# Antibody mutations against a Lactococcus DNA-binding protein

The target was a DNA-binding protein from Lactococcus: MSRTGITVDNKMIDAEGISNFYSIEVSTARNKICEMKKDKRFMQGDYFRMSGRVWFPAFDEFLKIKDEEKYR

The starting antibody Fv, numbered sequentially along each chain: VH: QVQLVQSGAEVKKPGASVKVSCKAFGYTFTDHAIHWVRQAPGQGLEWVGWIRPEDGETNYAQKFQGRVTMTRDTSISTAYMELSRLRSDDTAVYYCARRDLEPNHFAIWGQGTMVTVSS VL: DIQMTQSPSSVSASVGDRVTIACRASESVSKFLNWYQQRPGKAPQLLIYAASKLGSGVPSRFSGSGSGTDFTLTINSLQPEDFATYYCQQNLFSPPTFGGGTKLEIK

All structures and binding effects here came from computation rather than experiment.

Round 1. Heavy-chain L101R with light-chain F32Y ranked far worse than the starting design, which remained the reference, the best design so far. The leucine had rested against target M12 and W55, and the phenylalanine against target W55 and P57. A charge may have suited this nonpolar patch poorly, but the mutant could not be placed reliably, and neither mutation was tested alone.

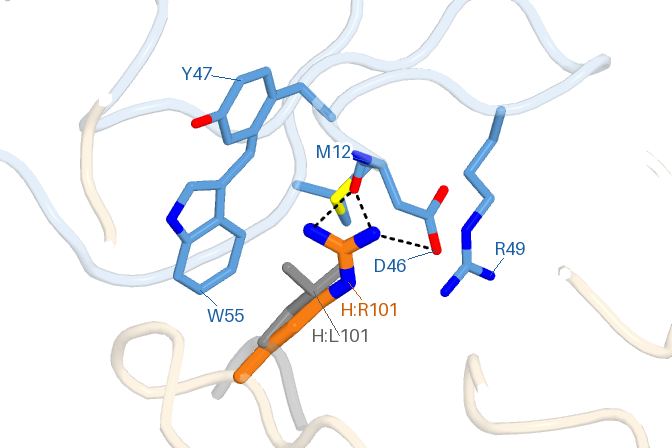
Heavy-chain L101R near target M12 and W55, with the old side chain gray, the new one orange and target residues blue. These views use one predicted model apiece and draw its polar contacts as dashes; the text follows the consensus of the predictions, so the two can differ.

Round 2. Light-chain E27Q and F93L left the ranking about level and were not kept. Neither residue at light-chain 27 touched the target consistently. At light-chain 93, leucine still met target F42 but lost I65 and a backbone hydrogen bond to Y47, with no evident net cost.

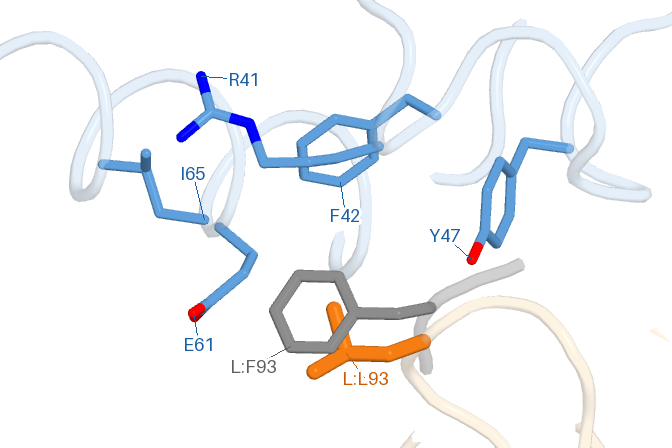
Light-chain F93L beside target F42, Y47 and I65.

Round 3. Heavy-chain N59S with light-chain F32W ranked better and became the reference. Serine stayed against target Q44 and added a hydrogen bond to its backbone. Tryptophan preserved the packing on target W55 and P57, while its larger ring system also reached T7 and N10. Either mutation could have supplied the gain.

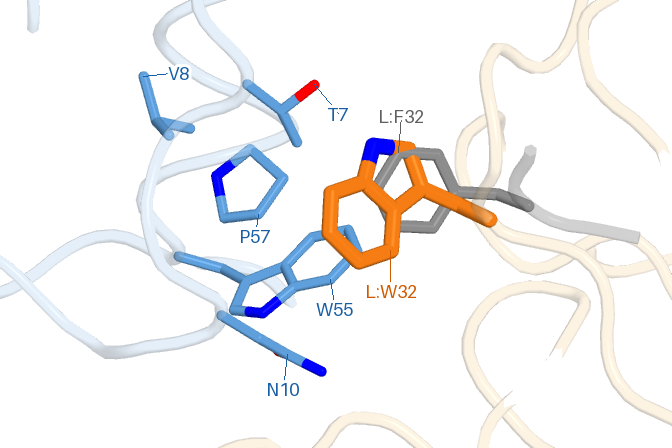
Light-chain F32W among target T7, N10, W55 and P57.

Round 4. The predicted effect of heavy-chain S59T was neutral, so serine stayed. Threonine, which also carries a hydroxyl, made the same contacts with target Q44, and its extra methyl group apparently added nothing.

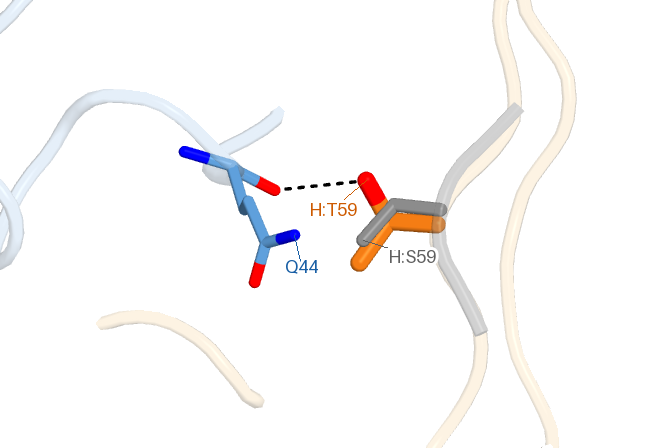
Heavy-chain S59T next to target Q44.

Round 5. Heavy-chain N104P had a positive predicted effect and joined the reference. Proline, which lacks a backbone NH, kept the contact with target W55 but gave up a backbone hydrogen bond to target N10. Heavy-chain E102 and P103 engaged N10 instead, while heavy-chain Y60 gained a hydrogen bond to target Q44 and heavy-chain S59 lost its bond to that residue's backbone. The rigid proline may have settled the CDR-H3 loop into a better-fitting shape.

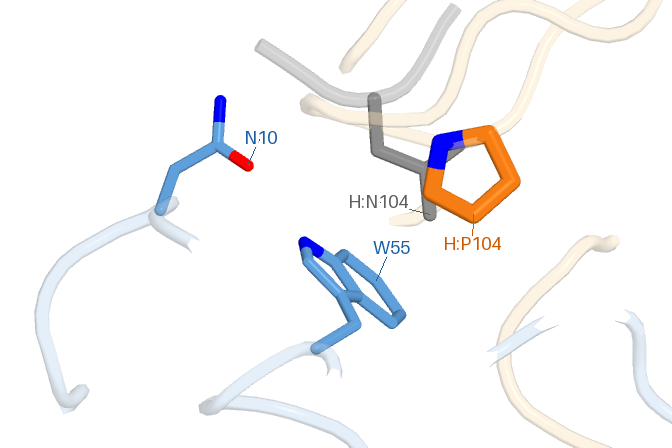
Heavy-chain N104P with target N10 and W55.

Round 6. Together, heavy-chain R99V and light-chain W32F ranked far worse and were dropped. Arginine had lain against target D46 and hydrogen-bonded to its backbone, whereas valine hardly reached it. Phenylalanine held target W55 and P57 but lost N10. This round alone could not apportion the damage.

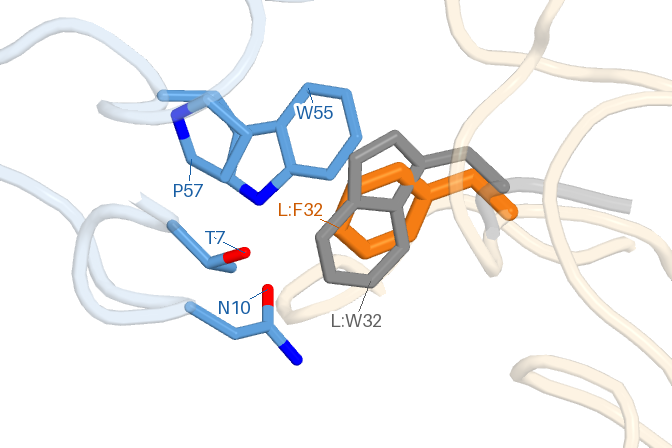
Light-chain W32F near target N10, W55 and P57.

Round 7. Heavy-chain A33Y ranked worse, leaving the reference unchanged. Alanine had only grazed target D46; tyrosine pressed against it and hydrogen-bonded to the backbone of target F48. However, heavy-chain R99 lost its bond to the target D46 backbone, suggesting that the bulky ring disturbed its neighbors.

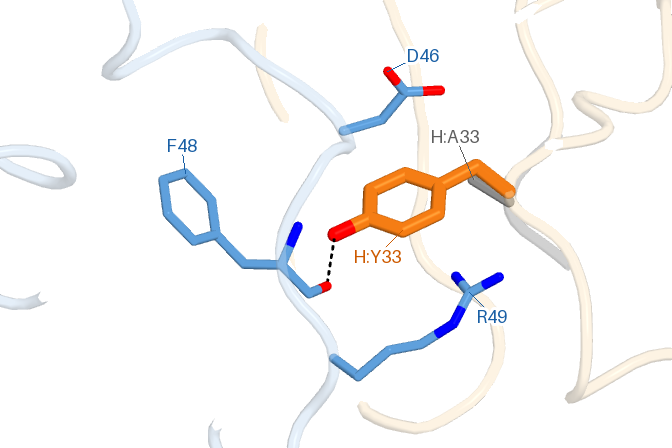
Heavy-chain A33Y beside target D46, F48 and R49.

Round 8. On its own, light-chain W32F had a large negative predicted effect and was discarded. The smaller ring again lost target N10, and heavy-chain L101 came away from target R49. This mutation was thus enough to explain round 6, and tryptophan had probably contributed to the gain in round 3.

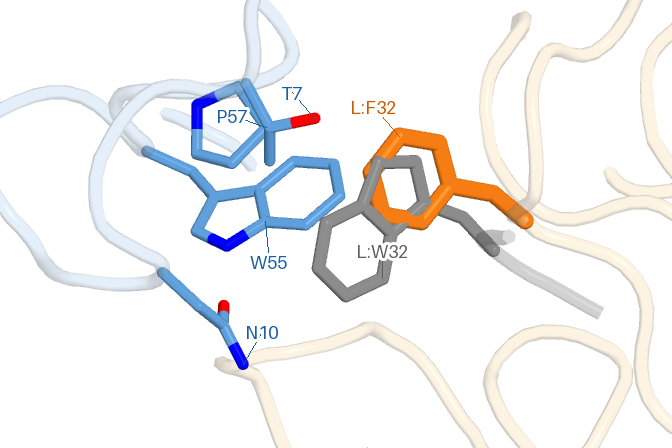
Light-chain W32F with target T7, N10, W55 and P57.

Round 9. Heavy-chain S59H plus light-chain F93M ranked far worse and was set aside. Histidine touched target Q44 without serine's hydrogen bond. Methionine kept target F42 and the backbone bond to Y47, but lost the helix residues E61 and I65. Since leucine had been tolerated at light-chain 93 in an earlier background, histidine was a plausible culprit, though an unproven one.

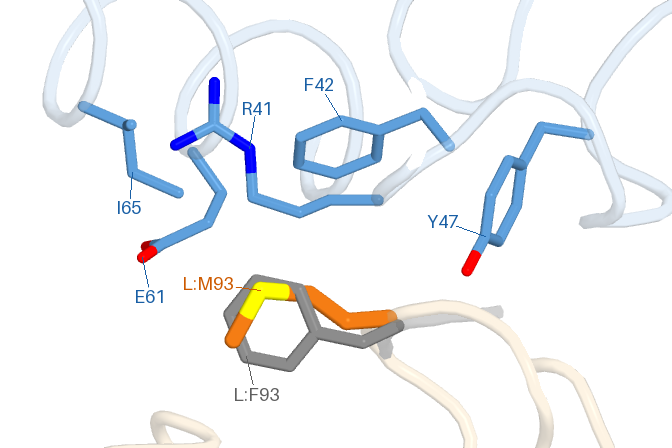
Light-chain F93M near target F42, E61 and I65.

Round 10. Heavy-chain S59N and P103Y ranked about even with the reference, which stood. Asparagine lost the hydrogen bond to target Q44, and tyrosine kept target N10 but not W55. Among other shifts, heavy-chain E102 gained a salt bridge to target R53, so gains and losses may have cancelled.

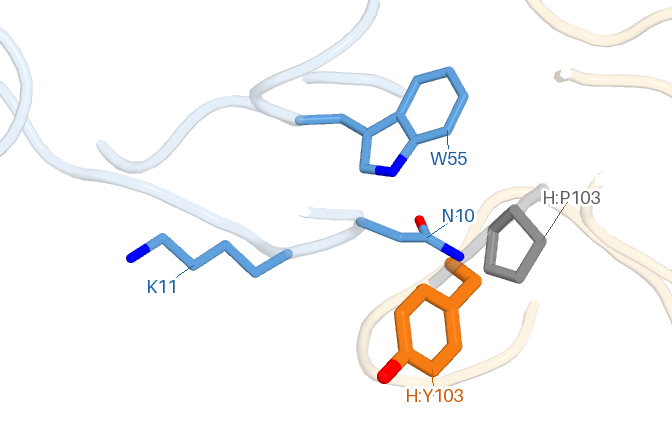
Heavy-chain P103Y beside target N10, K11 and W55.

Round 11. For light-chain S94N, the predicted effect was strongly negative, and serine was retained. Its hydroxyl had made hydrogen bonds to the backbone of target R41, F42, Q44 and G45. Asparagine kept the bonds made through its own backbone but reproduced none of the hydroxyl's. Its longer amide probably could not nest in this target loop.

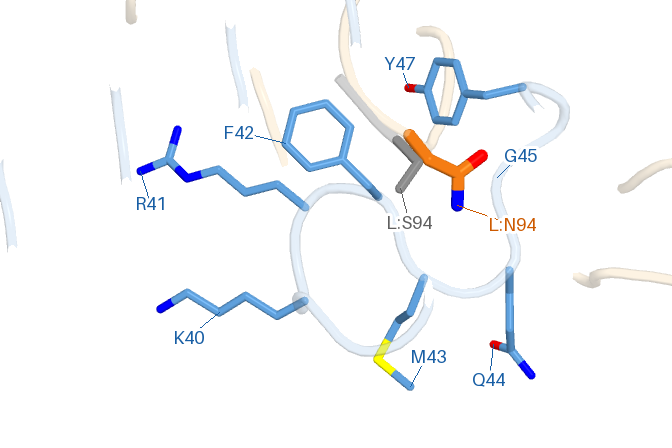
Light-chain S94N at target K40 through G45 and Y47.

Round 12. Light-chain S94T also ranked far worse and was not kept. Threonine's hydroxyl bonded only to the backbone of target G45, and the backbone bond to target Y47 disappeared. The methyl group that had been harmless at heavy-chain 59 seemed to prevent a close fit here.

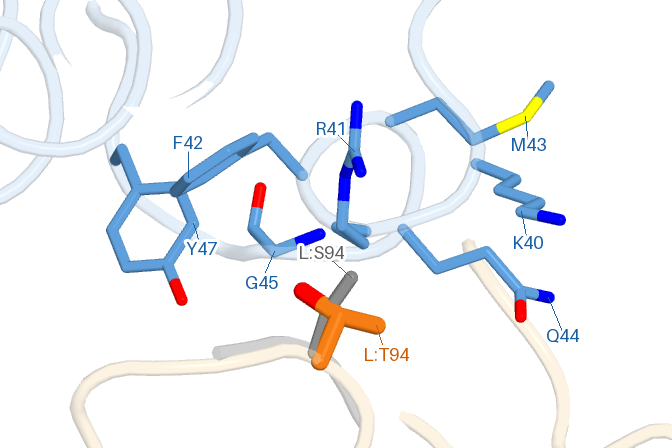
Light-chain S94T at target K40 through G45 and Y47.

Round 13. Combining heavy-chain R52F with light-chain W32G gave a large negative predicted effect, and the reference held. Phenylalanine removed a positive charge near target R49 and lay against D46 and R49, but sacrificed arginine's hydrogen bond to the target F48 backbone. Glycine left only a faint contact with target W55, and the antibody shifted on the target. Losing tryptophan could have sufficed, so the effect of R52F remained unclear.

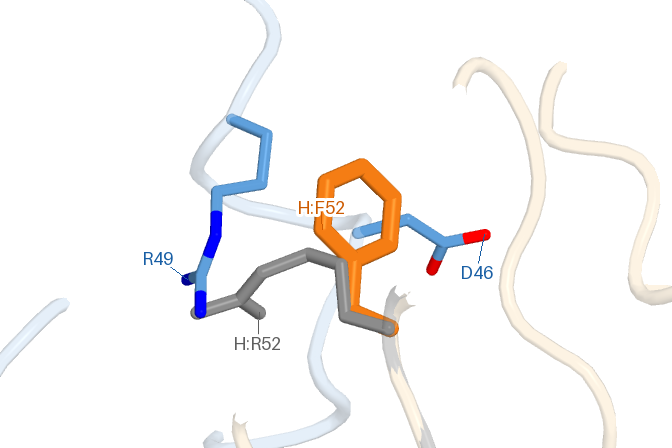
Heavy-chain R52F near target D46 and R49, with the old binder laid onto the new pose.

Round 14. Heavy-chain R99S ranked better and was carried forward. Arginine's initial salt bridge to target D46 was already absent in the reference, where it bonded to that residue's backbone. Serine hydrogen-bonded to the acidic side chain itself. New packing appeared between heavy-chain H35 and target D46, and between heavy-chain L101 and target Y47, although light-chain F93 lost its backbone bond to Y47. A small hydrogen-bond donor may have let the surfaces close up.

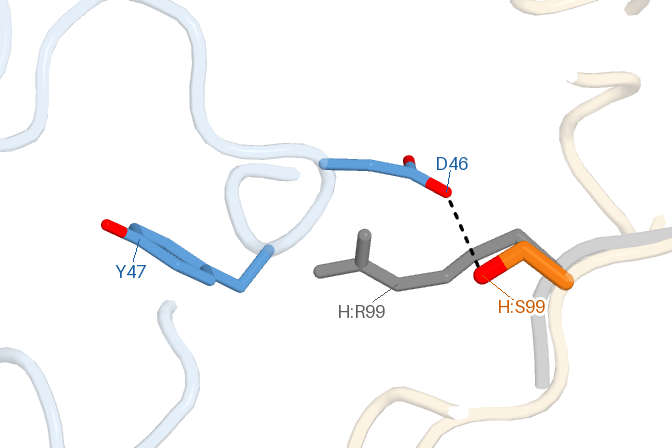
Heavy-chain R99S with target D46 and Y47.

Round 15. The predicted effect of heavy-chain D55M with P103V was negative, and neither was adopted. Methionine touched target M50 just as aspartate had, while valine traded target W55 for N10. Heavy-chain L101 lost its packing on target M12, Y47 and R49, a possible cause that could not be assigned to either mutation.

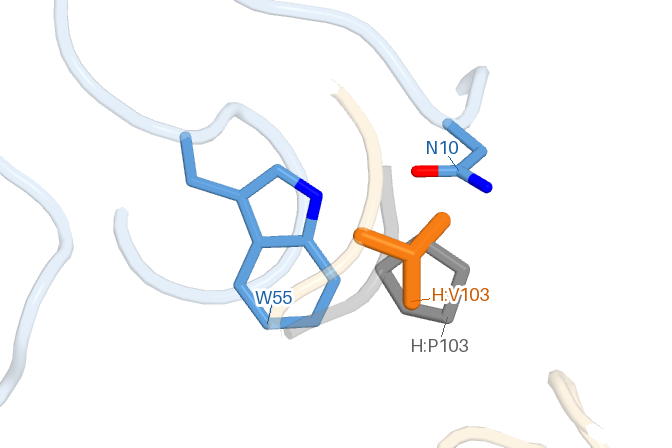
Heavy-chain P103V near target N10 and W55.

Round 16. Light-chain W32L ranked far worse, so tryptophan stayed. The mutant had no dependable modelled position from which to read contacts. Presumably leucine, though hydrophobic, was too small to span target N10, W55 and P57.

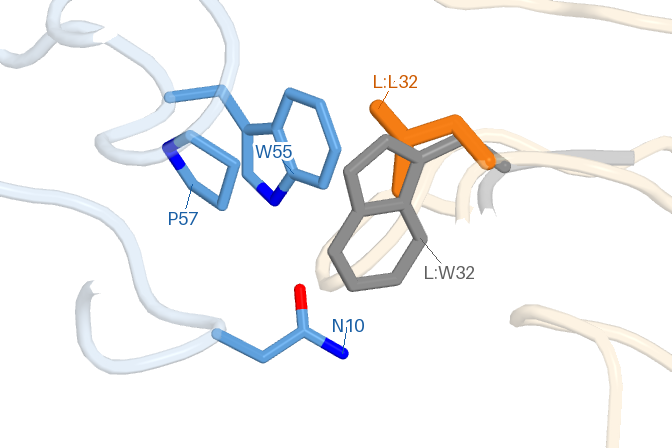
Light-chain W32L beside target N10, W55 and P57.

Round 17. Heavy-chain P103N made little difference to the ranking and was not kept. Asparagine preserved the contact with target W55 and added N10. Nearby, heavy-chain L101 lost target M12 but gained a backbone bond to target R49, in what looked like an even exchange.

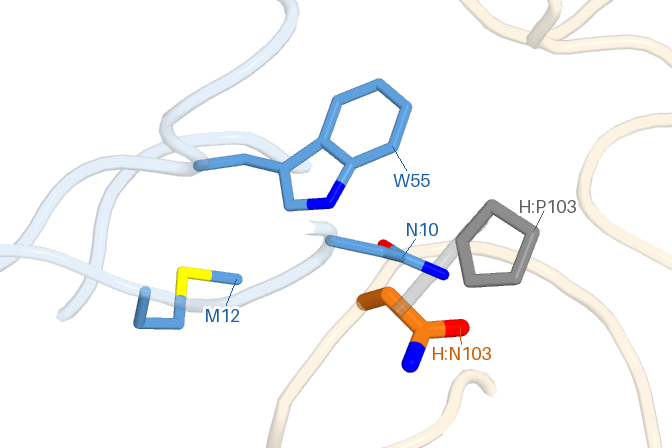
Heavy-chain P103N with target N10, M12 and W55.

The best design was the reference from round 14, which ranked far better than the start and carried heavy-chain N59S, R99S and N104P with light-chain F32W: VH: QVQLVQSGAEVKKPGASVKVSCKAFGYTFTDHAIHWVRQAPGQGLEWVGWIRPEDGETSYAQKFQGRVTMTRDTSISTAYMELSRLRSDDTAVYYCARSDLEPPHFAIWGQGTMVTVSS VL: DIQMTQSPSSVSASVGDRVTIACRASESVSKWLNWYQQRPGKAPQLLIYAASKLGSGVPSRFSGSGSGTDFTLTINSLQPEDFATYYCQQNLFSPPTFGGGTKLEIK

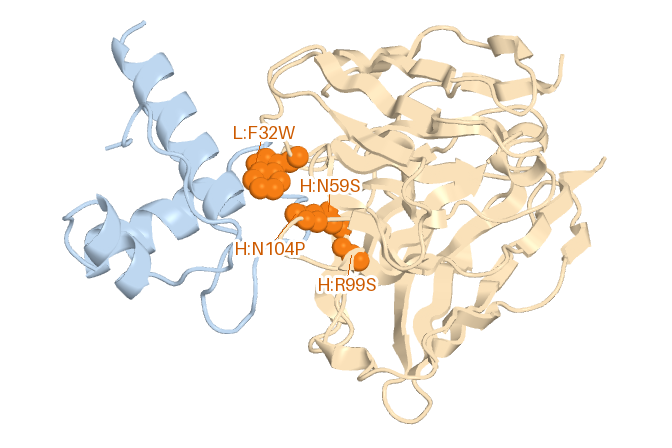
The final complex, with the target pale blue, the binder pale orange and side chains that differ from the start as orange spheres.

Against this target, the predictions most clearly favored two light-chain residues: a broad tryptophan at 32, covering target N10, W55 and P57, and a small serine at 94, bonding to the backbone of the target loop around R41 to Q44. In the heavy chain, they preferred serine to arginine at 99, facing target D46, and proline to asparagine at 104, beside target W55. Heavy-chain 59 accepted small polar residues against target Q44, and heavy-chain 103 allowed some variety.

The modelled interface also rested on heavy-chain H35 and W50 around target D46, heavy-chain R52 at the target F48 backbone, heavy-chain L101 and E102 near target M12, and hydrophobic light-chain L92 and F93 along the target helix, although none was mutated alone. The predictions argued against shrinking light-chain 32, enlarging light-chain 94 by even a methyl group, or placing a bulky tyrosine at heavy-chain 33.